# Substitutions in a helical minibinder against ribosomal protein uS10

The target is bacterial uS10, a protein of the small ribosomal subunit: MMQQNIRIRLKAFDHRTLDLSAKEIVSTAKRTGATVIGPVPLPTRIEKFTVNRSPHVDKKSREQFEIRTFKRVLDIVQPTPQTVDALMKLDLSAGVDVQIQVLG

The starting design is a 71-residue minibinder with three helices: DEELESIIKTIIETIKELAEEGGKESVEEYAKQAIDVVDEIFDKRGGDPEDRKEFKEELDKAIEEAKEYLD

The binder lays its first two helices across the target's strands and neighbouring loops. In the middle, binder Ile11, Tyr30, Ala34 and Val37 gather around target Ile37, with Tyr30 also reaching target Val40 and Asp75. Binder Glu17 and Glu21 form salt bridges at the target's Arg7 and Arg9 patch, while binder Ser26 and Gln33 hydrogen-bond to the backbone of a target loop, at Pro41 and Gly38 respectively.

All structures and binding effects here are computed, and none has been measured. Each mutant is built on, and compared with, the best design so far, called the baseline.

## Q33L

With Q33L, the modelled interaction gets much weaker. Gln33, on binder helix 2, rests against target Gly38 and hydrogen-bonds to its backbone. Leucine's side chain cannot make that bond, and the binder adopts a different pose, with Leu33 against target Ile37, Val40, Val73 and Asp75. The polar link probably helps hold the helix in register, a job that extra hydrophobic contact does not replace.

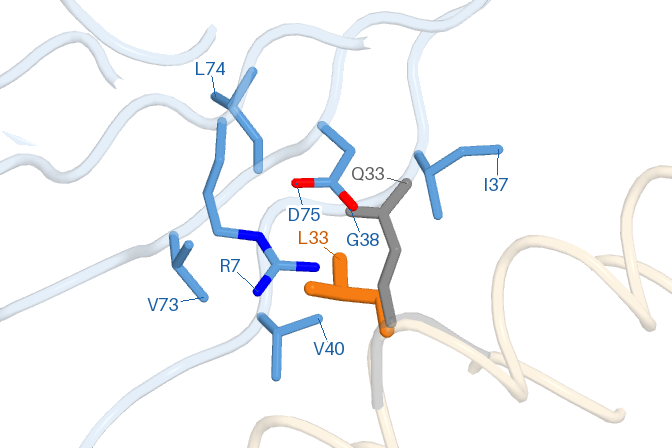
Q33L with the old binder laid onto the new pose, showing the old side chain in gray, the new one in orange and target residues, including Ile37, Gly38 and Val40, in blue. Dashes in these pictures mark polar contacts in a single prediction; the text follows the consensus of the predictions, so the two can differ.

## T10Q + Y30S

T10Q + Y30S is expected to reduce affinity sharply. In the baseline, binder Thr10 on helix 1 hydrogen-bonds to target Asn5, while binder Tyr30 covers target Ile37 and Val40 and bonds to Asp75. The mutant has no reliable placement, so its contacts cannot be read. Removing a large central ring is a plausible cause, though neither substitution is tested alone.

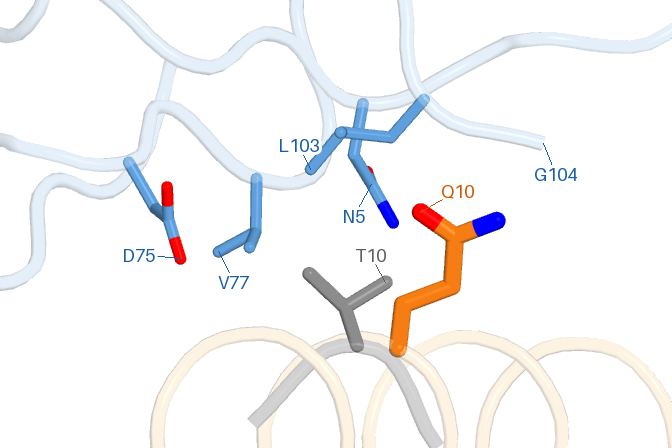
T10Q near target Asn5, Asp75, Val77 and Leu103, with the mutant laid onto the earlier design's pose.

## S6V

Predicted affinity hardly moves with S6V, so the baseline stands. Ser6 on binder helix 1 only grazes target Asn5, and valine makes no lasting contact. Elsewhere, the binder gains packing against target Leu103 and Val77 but loses the hydrogen bonds from its Glu3, Thr10 and Thr14 to target Gln78, Asn5 and Asp75 respectively. These shifts may roughly cancel.

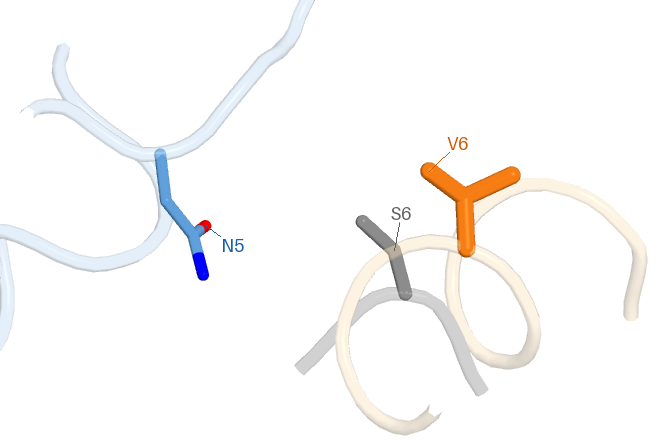
S6V beside target Asn5.

## E29S + V37A

Predicted affinity increases with E29S + V37A, which becomes the baseline. Both substitutions shorten side chains on binder helix 2. Ser29 touches target Val40 as the glutamate did, and Ala37 keeps valine's contact with target Ile37 while giving up Thr35.

Binder Glu25 now meets target Pro41, and binder Glu40 and Ile41 reach target Thr35. In exchange, binder Thr10 leaves target Asn5, and binder Thr14 loses its bond to target Asp75. Smaller side chains may let helix 2 settle more snugly, but the credit belongs to the pair.

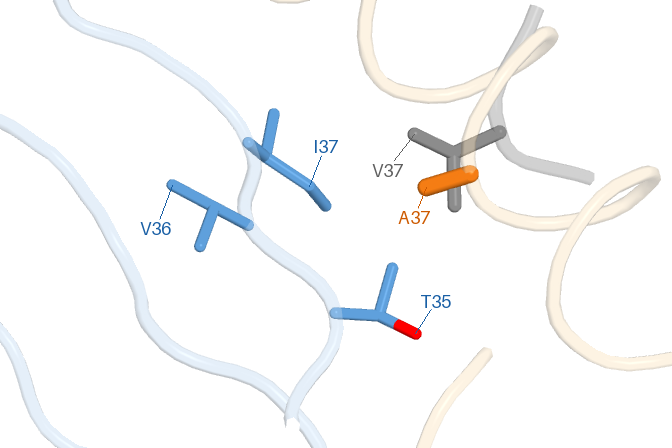
V37A next to target Thr35, Val36 and Ile37.

## D60Q

D60Q is predicted to be harmless, but brings no gain and is not kept. Neither aspartate nor glutamine engages the target from this spot on binder helix 3, which probably explains why losing the charge matters little.

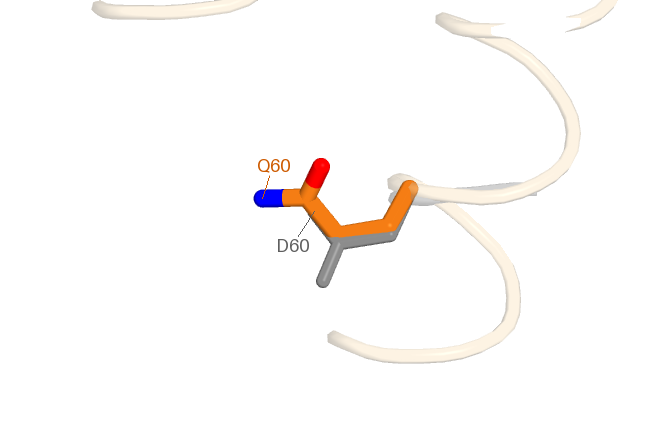
D60Q, with no target residue close enough to draw.

## K44R

K44R leaves the modelled interaction about as strong as before and is set aside. Lys44 on binder helix 2 hydrogen-bonds to the backbone of target Gly33. Arginine keeps that bond and adds others to target Thr35 and Gln78, while binder Thr10 regains contact with target Asn5. Hydrogen bonds at an interface's edge compete with water, so their net value may be small.

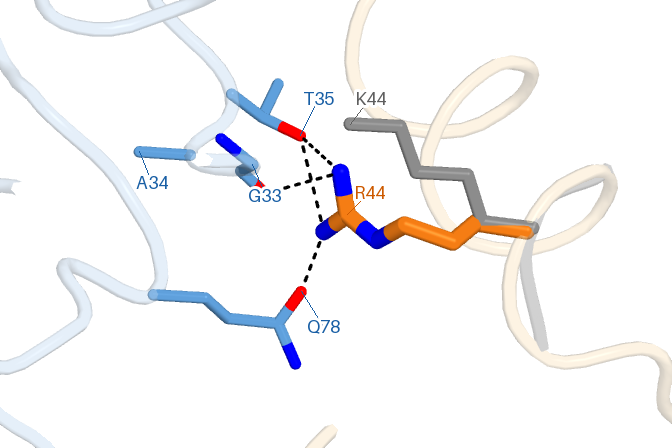
K44R with target Gly33, Ala34, Thr35 and Gln78.

## Y30M + I41V

Y30M + I41V is predicted to be very harmful. On the baseline's helix 2, Tyr30 spans target Ile37, Val40 and Asp75, and Ile41 leans on target Thr35. No dependable bound arrangement emerges for the mutant. Methionine is hydrophobic but lacks both tyrosine's flat ring and the hydroxyl suited to target Asp75. This second setback on replacing Tyr30 suggests that the residue matters, although I41V could contribute.

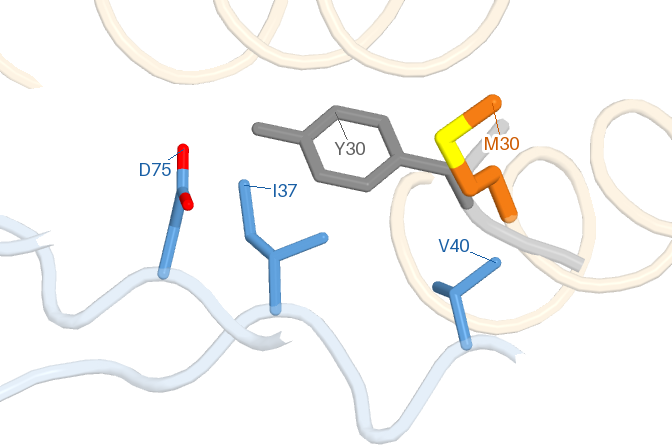
Y30M with target Ile37, Val40 and Asp75.

## I8R

The modelled interaction gets stronger with I8R, and the substitution is carried forward. Neither isoleucine nor arginine makes a persistent target contact from this position on binder helix 1. Nearby, binder Glu3 settles against target Gln78, and binder Ser6 and Thr10 gain hydrogen bonds to target Asn5, while binder Glu40 loses its packing on target Thr35. The effect looks indirect, perhaps a small adjustment of the helix, and the contacts do not reveal how arginine causes it.

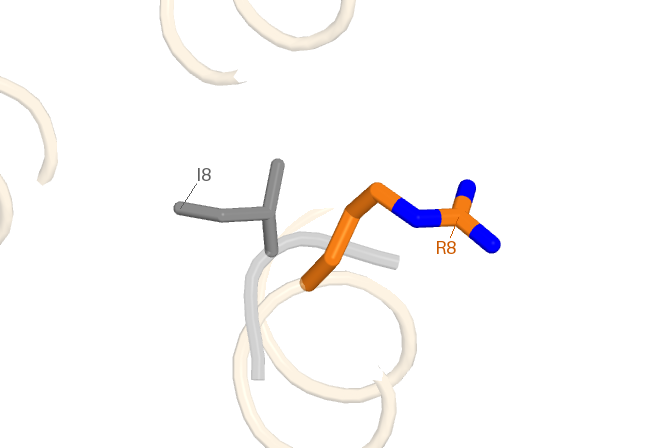
I8R, with no target residue within drawing range.

## G23T + E40K

G23T + E40K is expected to enhance affinity and becomes the new baseline. Gly23, in the loop joining binder helices 1 and 2, has no regular partner, whereas threonine reaches target Pro43. On helix 2, Glu40 only brushes target Thr35, and lysine holds no contact. Binder Thr10 also picks up target Asp75, while binder Ser29 and Ile41 let go of target Val40 and Thr35.

Threonine's methyl group suits a proline ring, so the new contact is an appealing explanation. The charge reversal might also help this acidic binder, however, and the two effects cannot be separated.

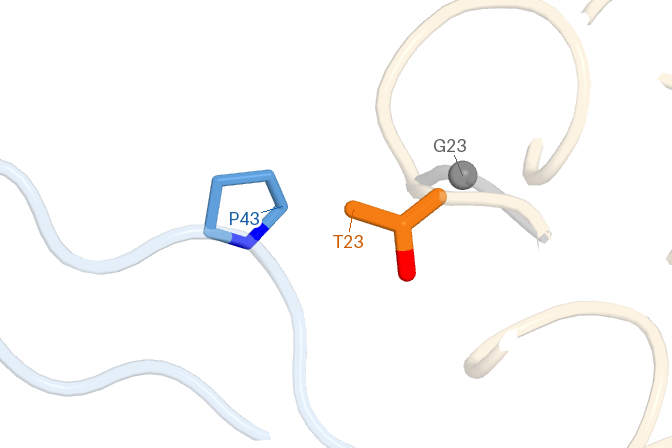
G23T beside target Pro43.

## E2A

E2A makes no real difference to predicted affinity and is dropped. At the start of binder helix 1, Glu2 has no stable target contact and alanine merely skims target Met2, so little seems to be at stake.

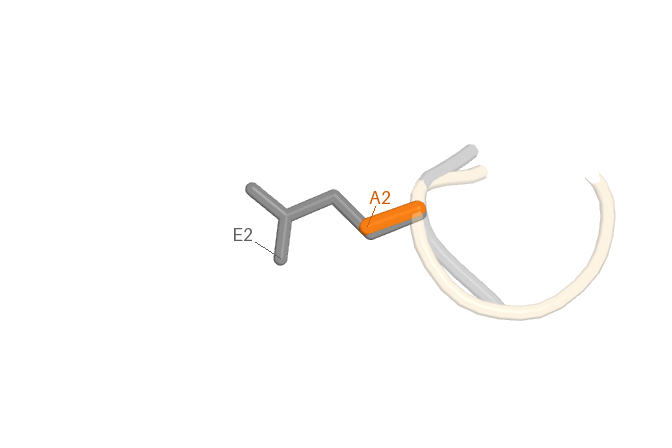
E2A, with no target residue near enough to appear.

## Q33S + I35L

Predicted affinity holds level with Q33S + I35L, leaving the baseline in place. Like the glutamine it replaces, binder Ser33 hydrogen-bonds to the backbone of target Gly38, though its packing shifts from Gly38 to Ile37. Binder position 35, also on helix 2, stays out of the interface, and binder Ser29 regains target Val40. Set beside Q33L, this suggests that the backbone bond matters more than side-chain length.

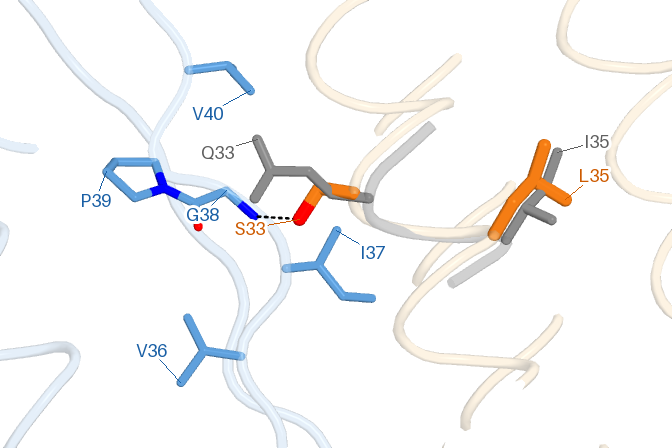
Q33S + I35L with the target stretch from Val36 to Val40.

## D36S + K44R

D36S + K44R is predicted to be neutral, and neither substitution is retained. Position 36 on binder helix 2 has no steady partner as aspartate or serine. Lys44 has none in this baseline either, while arginine bonds to target Thr35 and Gln78, again without evident benefit.

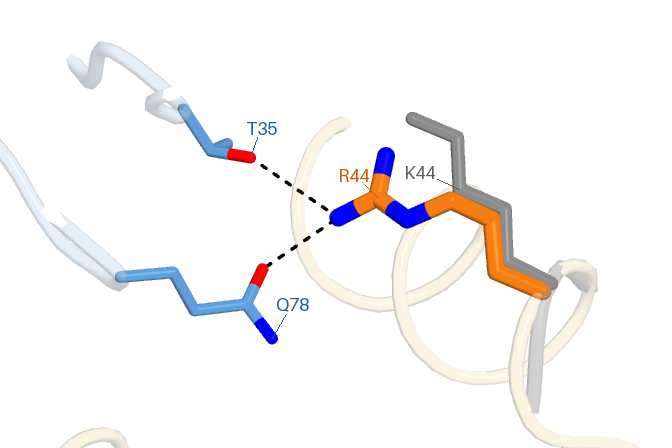
K44R in the double mutant, with target Thr35 and Gln78.

## K44R on the current baseline

Alone, K44R again leaves predicted affinity essentially unchanged, so lysine stays. Arginine makes the same bonds to target Thr35 and Gln78 where lysine makes none. It is therefore unlikely that D36S was masking a gain in the previous mutant.

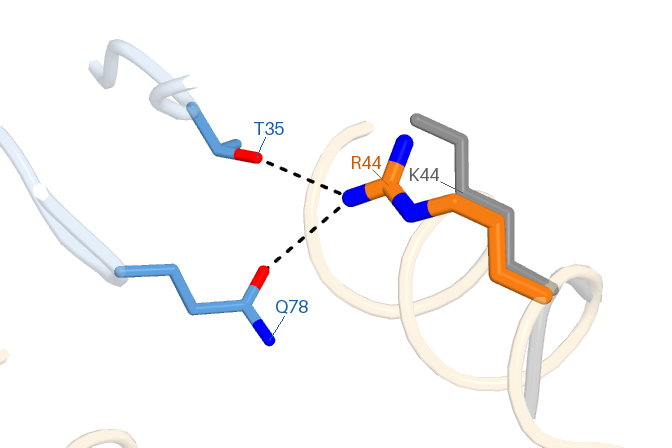
K44R alone, with target Thr35 and Gln78.

## Q33S + E68D

The modelled interaction is much the same with Q33S + E68D, and the pair is not adopted. Binder Ser33 again preserves glutamine's bond to target Gly38 and lies against target Ile37. Position 68 on binder helix 3 is uninvolved before and after. Binder Ser29 recovers target Val40 as binder Glu3 slips off target Met2. Serine thus looks acceptable at position 33 in both pairings.

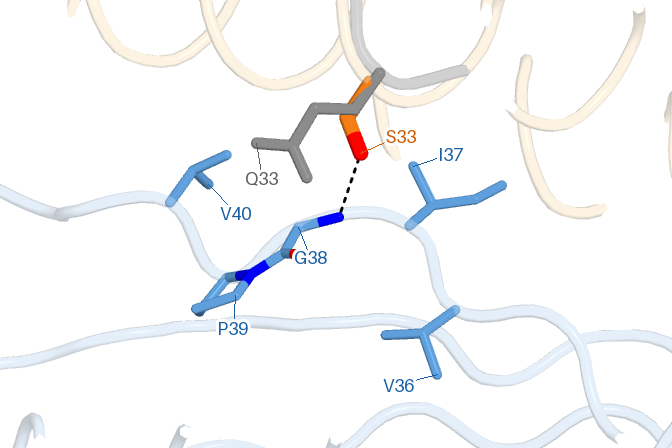
Q33S near target Ile37, Gly38, Pro39 and Val40.

## E3S + G22A

Predicted affinity decreases steeply with E3S + G22A. Glu3 on binder helix 1 touches target Met2 and hydrogen-bonds to Gln78, and the shorter serine reaches neither. In the binder's loop, Gly22 lightly touches target Leu42 and Pro43, and alanine adds only a faint contact with Pro41. Binder Thr10 and Thr14 lose their packing on target Asp75, and binder Thr23 loses target Pro43.

Either substitution could be responsible. The S6V mutant lost Glu3's hydrogen bond at no predicted cost, so that bond alone may not explain the drop.

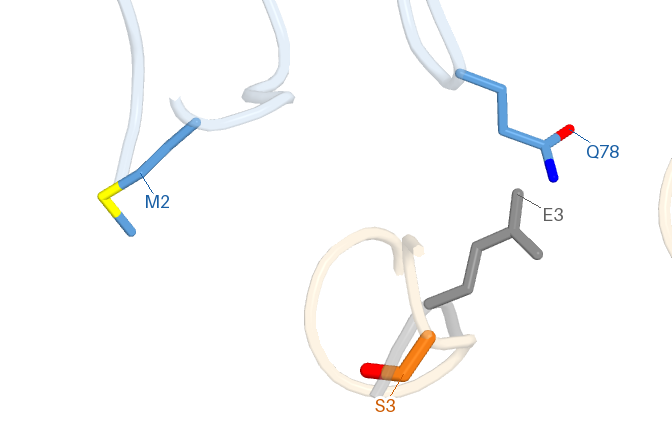
E3S with target Met2 and Gln78.

## G22H

G22H is expected to reduce affinity greatly. Histidine presses against target Leu42 and Pro43, which glycine only skirts, and the binder gains contacts with target Arg7, Pro39 and Val40. Further away, binder Glu3 loses target Met2, and binder Thr10 loses target Asp75 and Leu103.

Glycine permits backbone angles that other residues find difficult, so a side chain here may distort the turn and shift helix 1. That would also fit the mutant containing G22A.

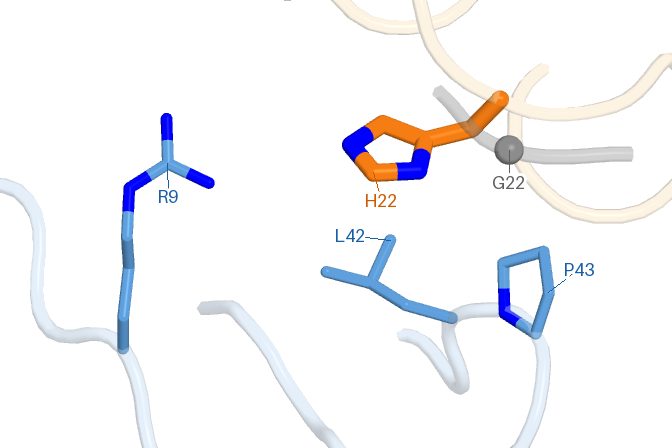
G22H with target Arg9, Leu42 and Pro43.

## D51G

D51G has no appreciable effect on the modelled interaction and is left out. Neither aspartate nor glycine maintains a target contact, in keeping with the other positions tried on binder helix 3.

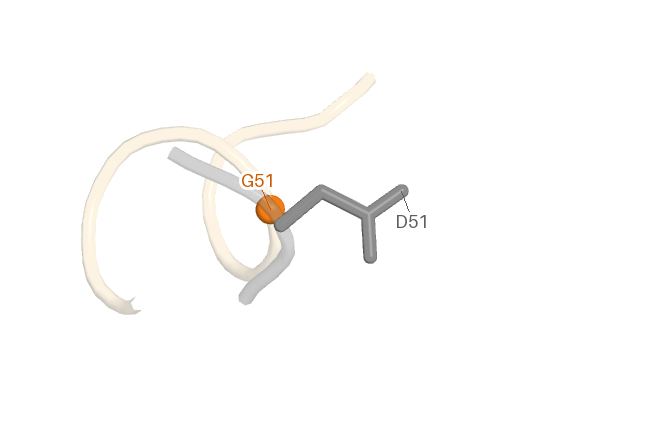
D51G, with no target residue close enough to show.

## The final design

The best design carries I8R + G23T + E29S + V37A + E40K. Its predicted affinity is far higher than the starting design's, and its interface is modelled with confidence.

Its sequence is: DEELESIRKTIIETIKELAEEGTKESVESYAKQAIDAVDKIFDKRGGDPEDRKEFKEELDKAIEEAKEYLD

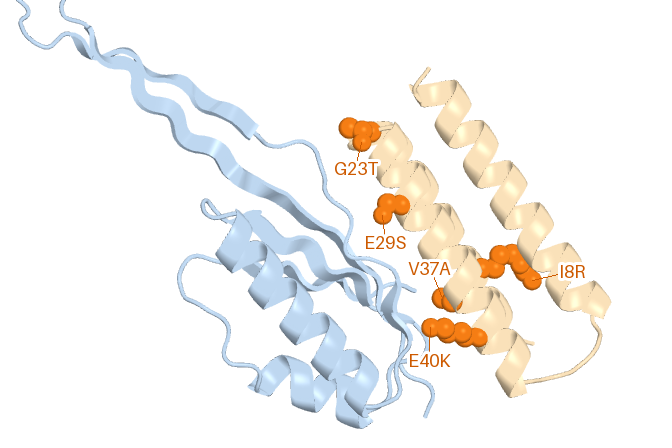
The whole final complex, with the target in pale blue, the binder in pale orange and the side chains that differ from the start as orange spheres.

## What uS10 wants from a binder

The predictions favor a hydrophobic centre around target Ile37 and Val40, supplied by binder Ile11, Leu18, Tyr30, Ala34 and Ala37. Tyrosine appears especially well suited because it combines a broad ring with a hydrogen bond to target Asp75. Small side chains at binder positions 29 and 37 are favored as a pair.

Around that centre, the models retain acidic binder residues at 17 and 21 facing the target's arginines, Thr14 bonding to target Arg7 and Asp75, and Ser26 bonding to the backbone of target Pro41, although none of these is varied. Binder position 33 seems to need a side chain that can bond to the backbone of target Gly38, such as glutamine or serine. Towards the edges, the predictions favor keeping binder Gly22 and, less certainly, Glu3, along with Arg8 and the combination of Thr23 and Lys40.

They argue against replacing binder Tyr30, putting leucine at 33 or adding bulk at 22. Extra hydrogen bonds from binder position 44 and the substitutions tried on helix 3 bring no predicted gain.